Researcher: The target is an archaeal elongation factor 1-beta from the TACK group, possibly a single domain of it.

Target sequence: MSKVLIRIRILPTETSVDLKELASRISTALKGIADVIRTVEEPIAFGLSALIVDLVMDEREGGTYDIEQTLSSVDGIGELDIVRVSLLSGA

Starting nanobody: QVQLQESGGGLVQAGGSLRLSCAASGGTEDIFYMAWFRQAPGKAREFAAGILLFSDYTDYEDSVKGRFTISRDNAKNTMYLQMNSLKPEDTAVYYCAALQEPSEGPVRDIEVYEYWGKGTQVTVSS

Here is the predicted structure of the unmutated complex.
């Protein structure tokens, strides 16, 4: 079964959002759907950083929609953008 | 900006082992996937093995499964390829490649890679 890596970029609702706690909530919300393998804080401006999340899931129709729907209920997400989807050949 | 340097190639008899290393430097914090490609004489450069950094995900071309093991040491920004039970058909120049940005093409596709090493020769004699 082929796997995909999905990189998403998240802007928090406000600068006071703890990005480490946000990353933890995202990982918890995605259990059973995708593995969060890496999170990185990307500075945008003073006091504001985006959260870059790399995740892996099985390649399937509607996968990115499922990610978006699942994360829609996570507190602290202001904007969510699917940056890229890369096909990882399965072994 | 990212620079890749392979080492560990050489001449070995069939059935022998080699361990290749690929050291990455220069802007390495965003690399998420690294791979070994190989180019046998008279053939196209082809995917051999790949590894998704910060995870346990590895991928192998069928002819090397069970014989080659890819690994990494993220603290040293170094990827390794342990090659066991080498065959004359494994003779090739082995190239290290890296991705910083996810691409829309498959990671086995040579065209998605933006950073390459200069290659290291592996020669397996009968």
């Amino acid at each position: 079964m082929s796997k995909v890596l999905i990189r998403i970029r998240i802007l928090p609702t406000e600068t006071s959002v703890d990005l480490k706690e946000l990353a933890s909530r995202i990982s918890t919300a995605l259990k059973g759907i995708a593995d969060v393998i890496r999170t990185v804080e990307e500075p945008i401006a003073f006091g504001l950083s985006a959260l870059i999340v790399d995740l892996v899931m099985d390649e399937r129709e509607g996968g990115t929609y499922d990610i978006e729907q699942t994360l829609s209920s996570v507190d602290g997400i202001g904007e969510l953008d699917i940056v890229r989807v890369s096909l990882l050949s399965g072994a | 900006q990212v620079q890749l340097q392979e080492s560990g190639g050489g001449l070995v008899q069939a059935g022998g082992s080699l361990r290749l290393s690929c050291a990455a430097s220069g802007g390495t914090e965003d690399i998420f996937y690294m791979a070994w490609f190989r180019q046998a004489p008279g053939k196209a450069r082809e995917f051999a093995a790949g590894i998704l950094l910060f995870s346990d995900y590895t991928d192998y071309e069928d002819s090397v499964k069970g014989r080659f093991t890819i690994s990494r040491d993220n603290a040293k920004n170094t990827m390794y390829l342990q090659m066991n039970s080498l065959k004359p058909e494994d003779t090739a120049v082995y190239y290290c490649a890296a991705l910083q940005e996810p691409s829309e093409g498959p990671v086995r596709d040579i065209e998605v890679y933006e950073y390459w090493g200069k290659g290291t020769q592996v020669t397996v004699s009968s």

Where is the site?

Modeller: On a face of beta strands and the C-terminal tail. Nothing here is measured: structures and outcomes both come from computed predictions. Numbering is sequential along each chain, not by an antibody scheme. Mutations are always in the nanobody, and the residues they contact are the target's.

Researcher: What does p.Val107Glu do? This CDR3 valine rests against Leu88 and pairs backbones with Leu87.

Modeller: It is expected to hurt. No reliable pose emerges, perhaps because a charge suits a hydrophobic neighbour poorly.

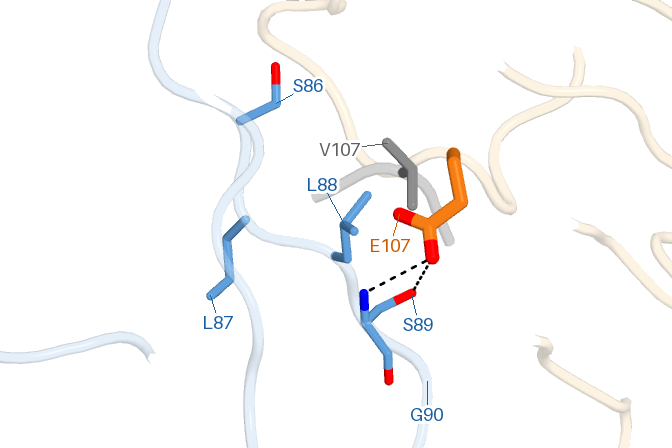
p.Val107Glu beside target Leu87 and Leu88, with the old side chain gray, the new one orange and target residues blue. Here and below, any dashes link polar atoms that lie close in one sampled model; some don't hold up in repeat predictions, and the text doesn't count them.

Researcher: And p.Leu53Asp in CDR2, where leucine only grazes Ile37?

Modeller: Predicted binding is about the same, so the baseline stays. The pose is uncertain, but the leucine probably contributes little.

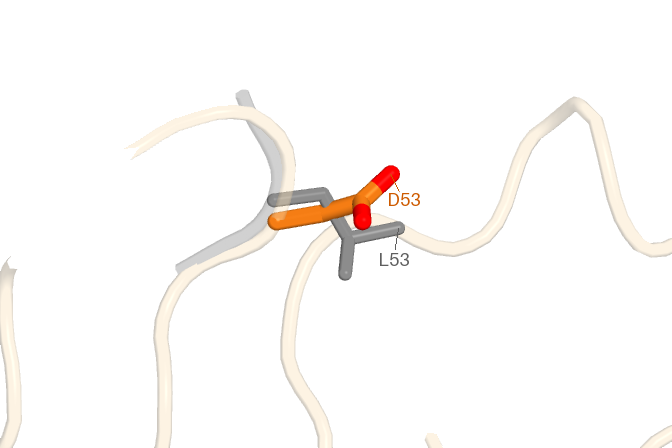
p.Leu53Asp, with no target residue near enough to draw.

Researcher: In CDR1, Phe32 lies against Leu5. What about p.Phe32Leu?

Modeller: Predicted binding is far stronger, making this the baseline. Leucine keeps Leu5 and reaches the target's Asp54, while the nanobody's Phe54 gains Ile37. A smaller, flexible hydrophobe may seat better on the strands than a rigid ring.

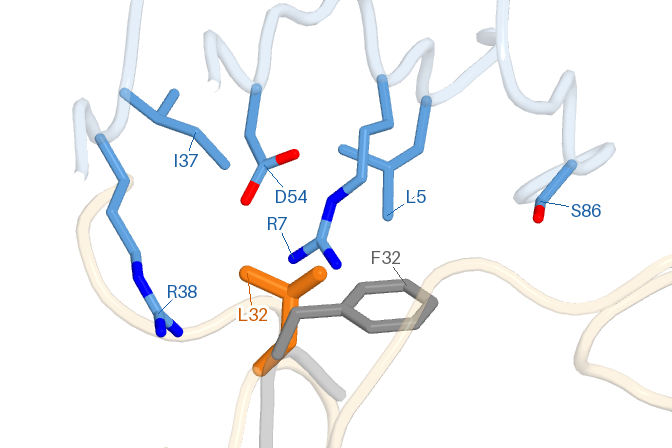
p.Phe32Leu among target Leu5, Ile37, Arg38 and Asp54.

Researcher: Consider p.Leu52Val + p.Glu101Leu + p.Pro102Tyr + p.Glu104His. Leu52 contacts Leu5 and Ile37, Glu101 skims Arg7, Pro102 covers Leu5, Arg7 and Arg84, and Glu104 salt-bridges Arg84.

Modeller: This candidate ranks worse. Val52 moves to Leu88, Tyr102 hardly meets the target, and His104 contacts Arg84 and Val85 without the salt bridge. Losing packing over Leu5 and acids near the arginines may outweigh the new hydrogen bonds.

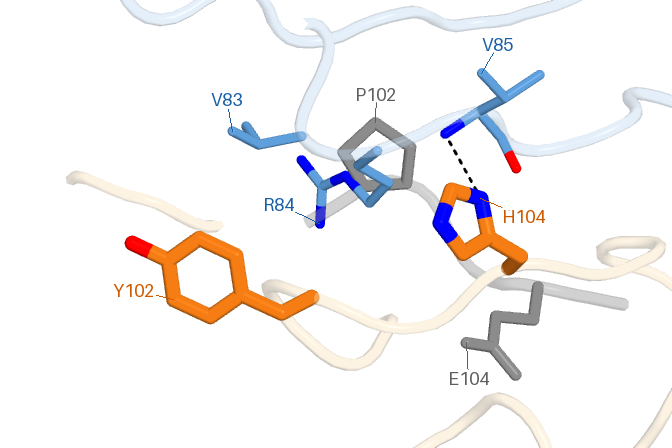
p.Pro102Tyr + p.Glu104His beside target Val83, Arg84 and Val85.

Researcher: What of p.Phe54Ile + p.Tyr57Gln + p.Asp59Lys + p.Val107Leu? Phe54 touches Ile37 and Arg38, Tyr57 Lys3 and Leu88, Asp59 Ser89, and Val107 Leu87 and Leu88.

Modeller: The predicted effect is strongly negative, with no dependable pose. Losing the tyrosine's broad ring may matter, but the causes cannot be separated.

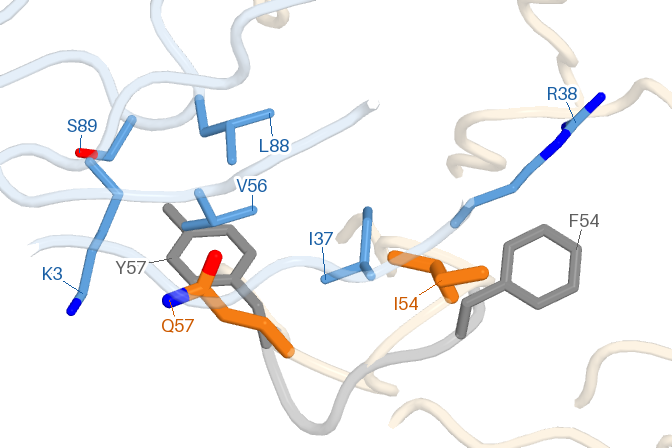
p.Tyr57Gln + p.Phe54Ile near target Lys3, Ile37, Arg38 and Leu88.

Researcher: How about p.Phe54Asn + p.Gln100Thr + p.Pro102Ile + p.Ser103Pro? Besides Phe54 and Pro102, this replaces a glutamine brushing Arg7 and a serine whose backbone bonds to Ser86.

Modeller: The set is expected to help and becomes the baseline. Asn54 hydrogen-bonds to Ile37's backbone, Thr100's backbone bonds to Arg38, and Pro103 rests on Ser86. Ile102 keeps proline's partners and adds Ile6 and the target's Asp54. Fuller packing plausibly contributes, though the credit is shared.

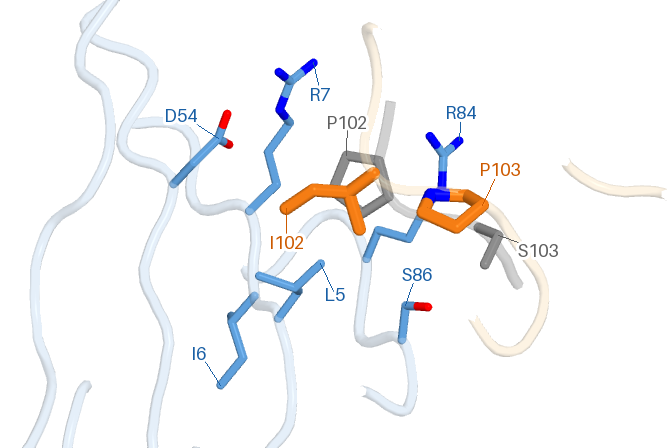
p.Pro102Ile + p.Ser103Pro with target Leu5, Arg7, Arg84 and Ser86.

Researcher: Take p.Tyr33His + p.Asn54Arg + p.Ser55Gly + p.Pro103Ala. Tyr33 leans on Leu88, Asn54 bonds to Ile37, Ser55 grazes it, and Pro103 meets Ser86.

Modeller: It ranks far worse, and its placement is unresolved. Arginine could be repelled by the target's Arg38, and glycine and alanine could loosen the loops.

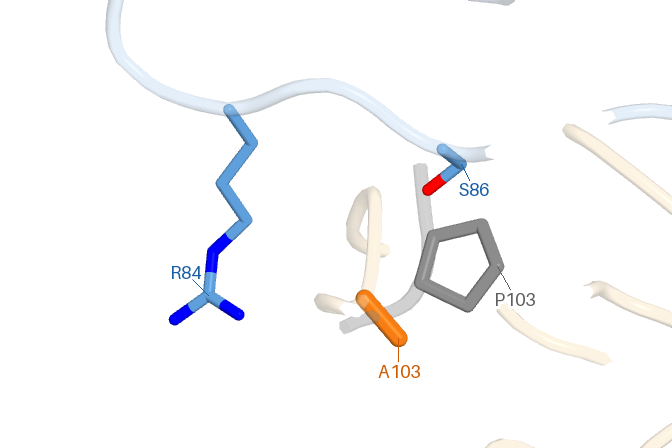
p.Pro103Ala near target Arg84 and Ser86.

Researcher: And p.Leu32Phe + p.Thr100Lys + p.Glu101Asp + p.Pro103Ser? Leu32 now lies on Ile37 and Arg38, Thr100 bonds to Arg38, Glu101 salt-bridges Arg7, and Pro103 touches Ser86.

Modeller: Predicted binding is much weaker, without a trustworthy pose. Restoring phenylalanine reverses an earlier gain, and lysine adds positive charge near arginines; either could contribute.

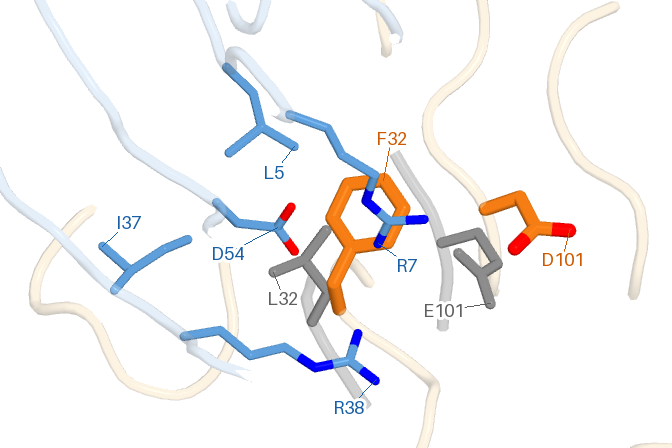
p.Leu32Phe + p.Glu101Asp near target Leu5, Arg7, Ile37 and Arg38.

Researcher: What about p.Tyr57Phe + p.Asp59Phe + p.Pro103Leu + p.Gly105Glu? Tyr57 touches Lys3 and bonds to the Leu88 and Ser89 backbones, Asp59 meets Ser89, and Pro103 and Gly105 engage Ser86.

Modeller: The predicted effect is negative. Both phenylalanines reach Ala91 and Leu103's backbone bonds to Ser86, but the tyrosine's hydrogen bonds vanish and Glu105 finds no lasting partner. Those losses may loosen the hold on the tail.

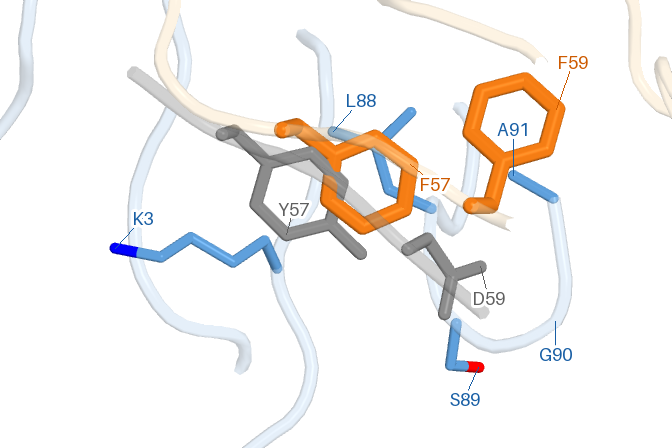
p.Tyr57Phe + p.Asp59Phe with target Lys3, Leu88, Ser89 and Ala91.

Researcher: Within CDR3, how does p.Leu99Ala + p.Glu101Asp + p.Glu104Asp + p.Pro106Arg fare? Leu99 has no stable contact, Glu101 pairs with Arg7, Glu104 with Arg84, and Pro106 skims Ser86 and Leu87.

Modeller: It ranks better and is the new baseline. Asp101 salt-bridges both Arg7 and Arg84, while the other new residues make little or no contact. The nanobody's Asp56 also pairs with Lys3. Better charge matching is a plausible reason, though no mutation is isolated.

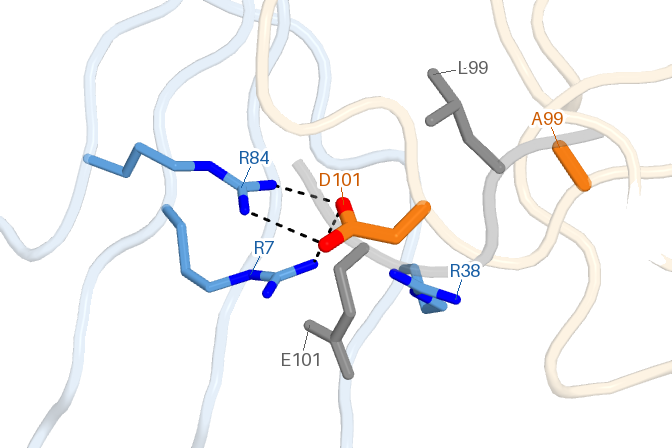
p.Glu101Asp + p.Leu99Ala with target Arg7, Arg38 and Arg84.

Researcher: And p.Glu29Ser + p.Tyr33Phe + p.Asp109Pro + p.Val112Leu? Glu29 brushes Arg38; the others currently have no persistent contact.

Modeller: Predicted binding is stronger, so these are carried forward. The contacts are unchanged and do not explain the gain.

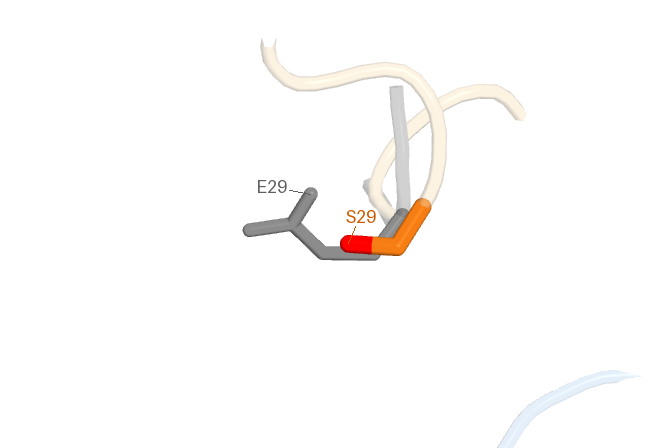
p.Glu29Ser, with no target residue within drawing distance.

Researcher: Gly105 now pairs backbones with Ser89. What does p.Gly105Trp do?

Modeller: It is expected to hurt badly, and no convincing pose remains. The loop may need glycine's small size or backbone freedom, which also fits the earlier glutamate candidate.

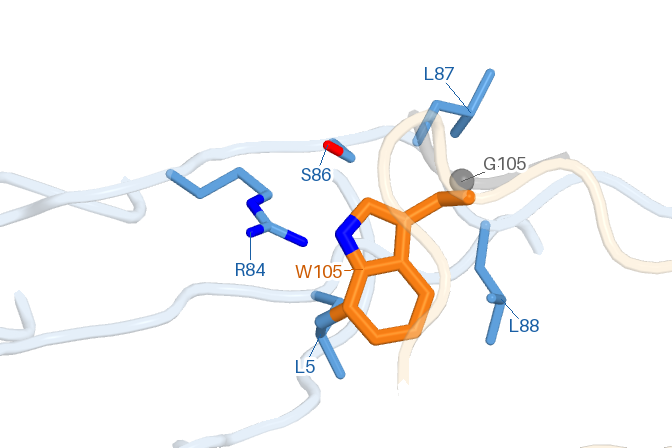
p.Gly105Trp near target Ser86, Leu87 and Leu88.

Researcher: What about p.Asp104Glu, where aspartate just grazes Ser86 and Leu87?

Modeller: The predicted effect is neutral, and the baseline stands. Glutamate grazes the same residues, suggesting that the acid's length matters little here.

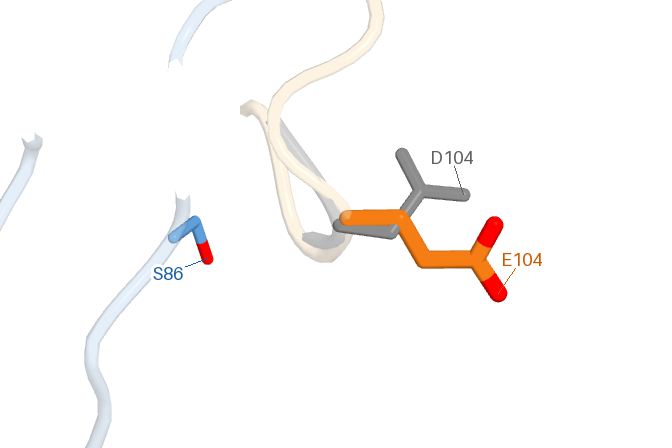
p.Asp104Glu beside target Ser86.

Researcher: Consider p.Leu32Ile + p.Leu52Phe + p.Leu53His + p.Tyr57Phe. Leu32 contacts Ile37 and Arg38, Leu52 Ile37 and Val56, and Tyr57 Lys3 and Leu88; Leu53 skims Ile37.

Modeller: This ranks far worse. Ile32 trades Arg38 for Leu5 and the target's Asp54, Phe52 adds Leu88, and His53 and Phe57 keep the old partners. The nanobody's Asn54 shifts its bond from Ile37 to Val36. The new shapes may displace CDR2, but the contacts hardly explain so large a drop.

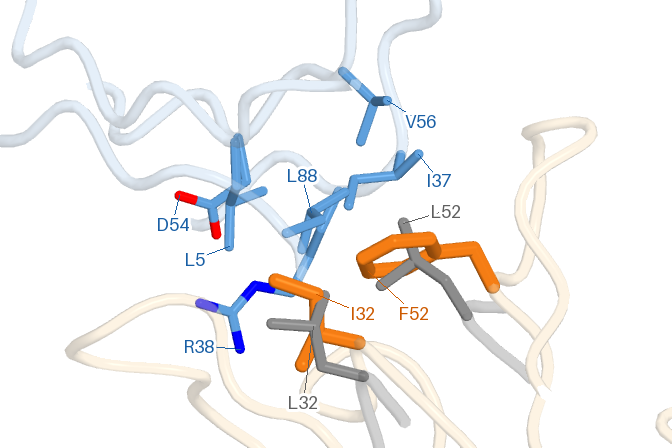
p.Leu32Ile + p.Leu52Phe among target Leu5, Ile37, Val56 and Leu88.

Researcher: How about p.Tyr57Asp + p.Asp101Tyr + p.Pro103Glu + p.Asp104Leu? Tyr57 covers Lys3 and Leu88, Asp101 bridges Arg7 and Arg84, Pro103 bonds to Ser86, and Asp104 brushes Ser86 and Leu87.

Modeller: Predicted binding is far weaker, and the pose is undetermined. Removing both the bridging acid and the ring over Leu88 is a likely cause.

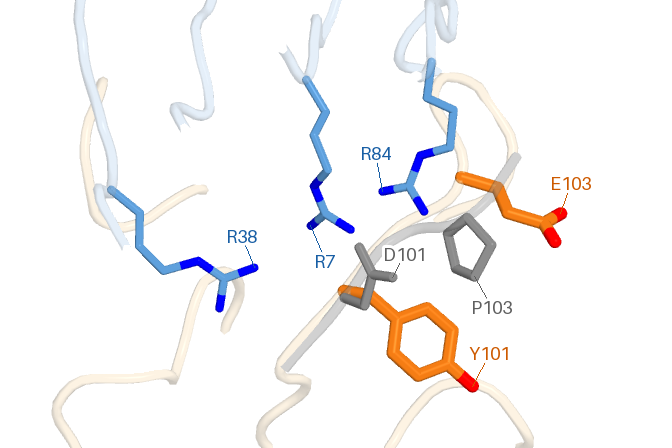
p.Asp101Tyr + p.Pro103Glu near target Arg7, Arg38 and Arg84.

Researcher: And p.Val107Arg, at a valine now pairing backbones with Ser89?

Modeller: The predicted effect is sharply negative. The pose shifts, Arg107 lands near the like-charged Arg84, and Gly105 and Arg108 lose their bonds to the tail. Since glutamate also fares poorly, this position probably prefers an uncharged side chain.

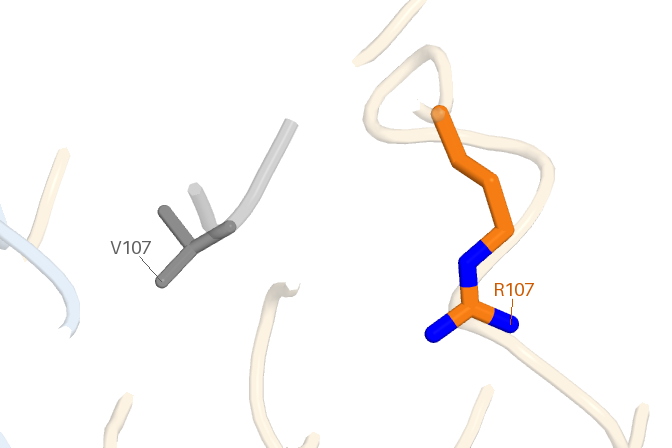
p.Val107Arg, with no target residue close enough to show.

Researcher: Which design is best overall?

Modeller: The baseline reached with p.Glu29Ser + p.Tyr33Phe + p.Asp109Pro + p.Val112Leu. It ranks far better than the start, and its interface is confidently predicted.

Final sequence: QVQLQESGGGLVQAGGSLRLSCAASGGTSDILFMAWFRQAPGKAREFAAGILLNSDYTDYEDSVKGRFTISRDNAKNTMYLQMNSLKPEDTAVYYCAAATDIPDGRVRPIELYEYWGKGTQVTVSS

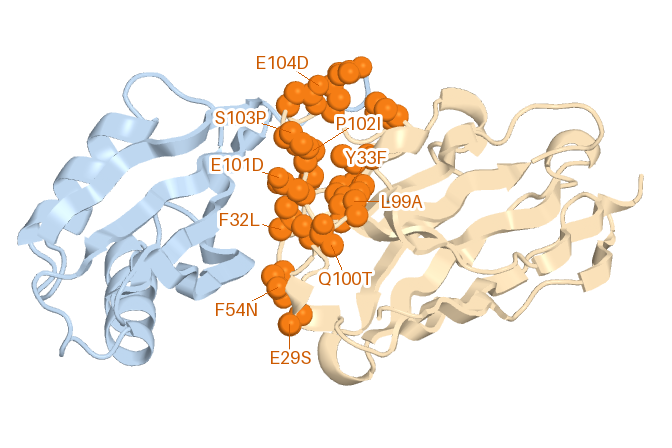
The final complex, with the target pale blue, the nanobody pale orange and side chains differing from the start as orange spheres.

Researcher: What does this target want from a binder?

Modeller: The predictions favor aliphatic side chains on the strands: the nanobody's Leu32 and Leu52 around Ile37, and Ile102 on Leu5. They favor acids facing the basic residues, with Asp101 between Arg7 and Arg84 and Asp56 beside Lys3. The nanobody's Tyr57 covers Lys3 and Leu88, its Asn54 bonds to Ile37's backbone, and its Pro103, Gly105, Val107 and Arg108 hold the stretch from Ser86 to Gly90 through backbone hydrogen bonds.

They disfavor phenylalanine at nanobody position 32, bulk at 105 and either charge at 107. Those lessons rest on single mutations; the other preferences come from combined changes and modelled contacts, and are less certain.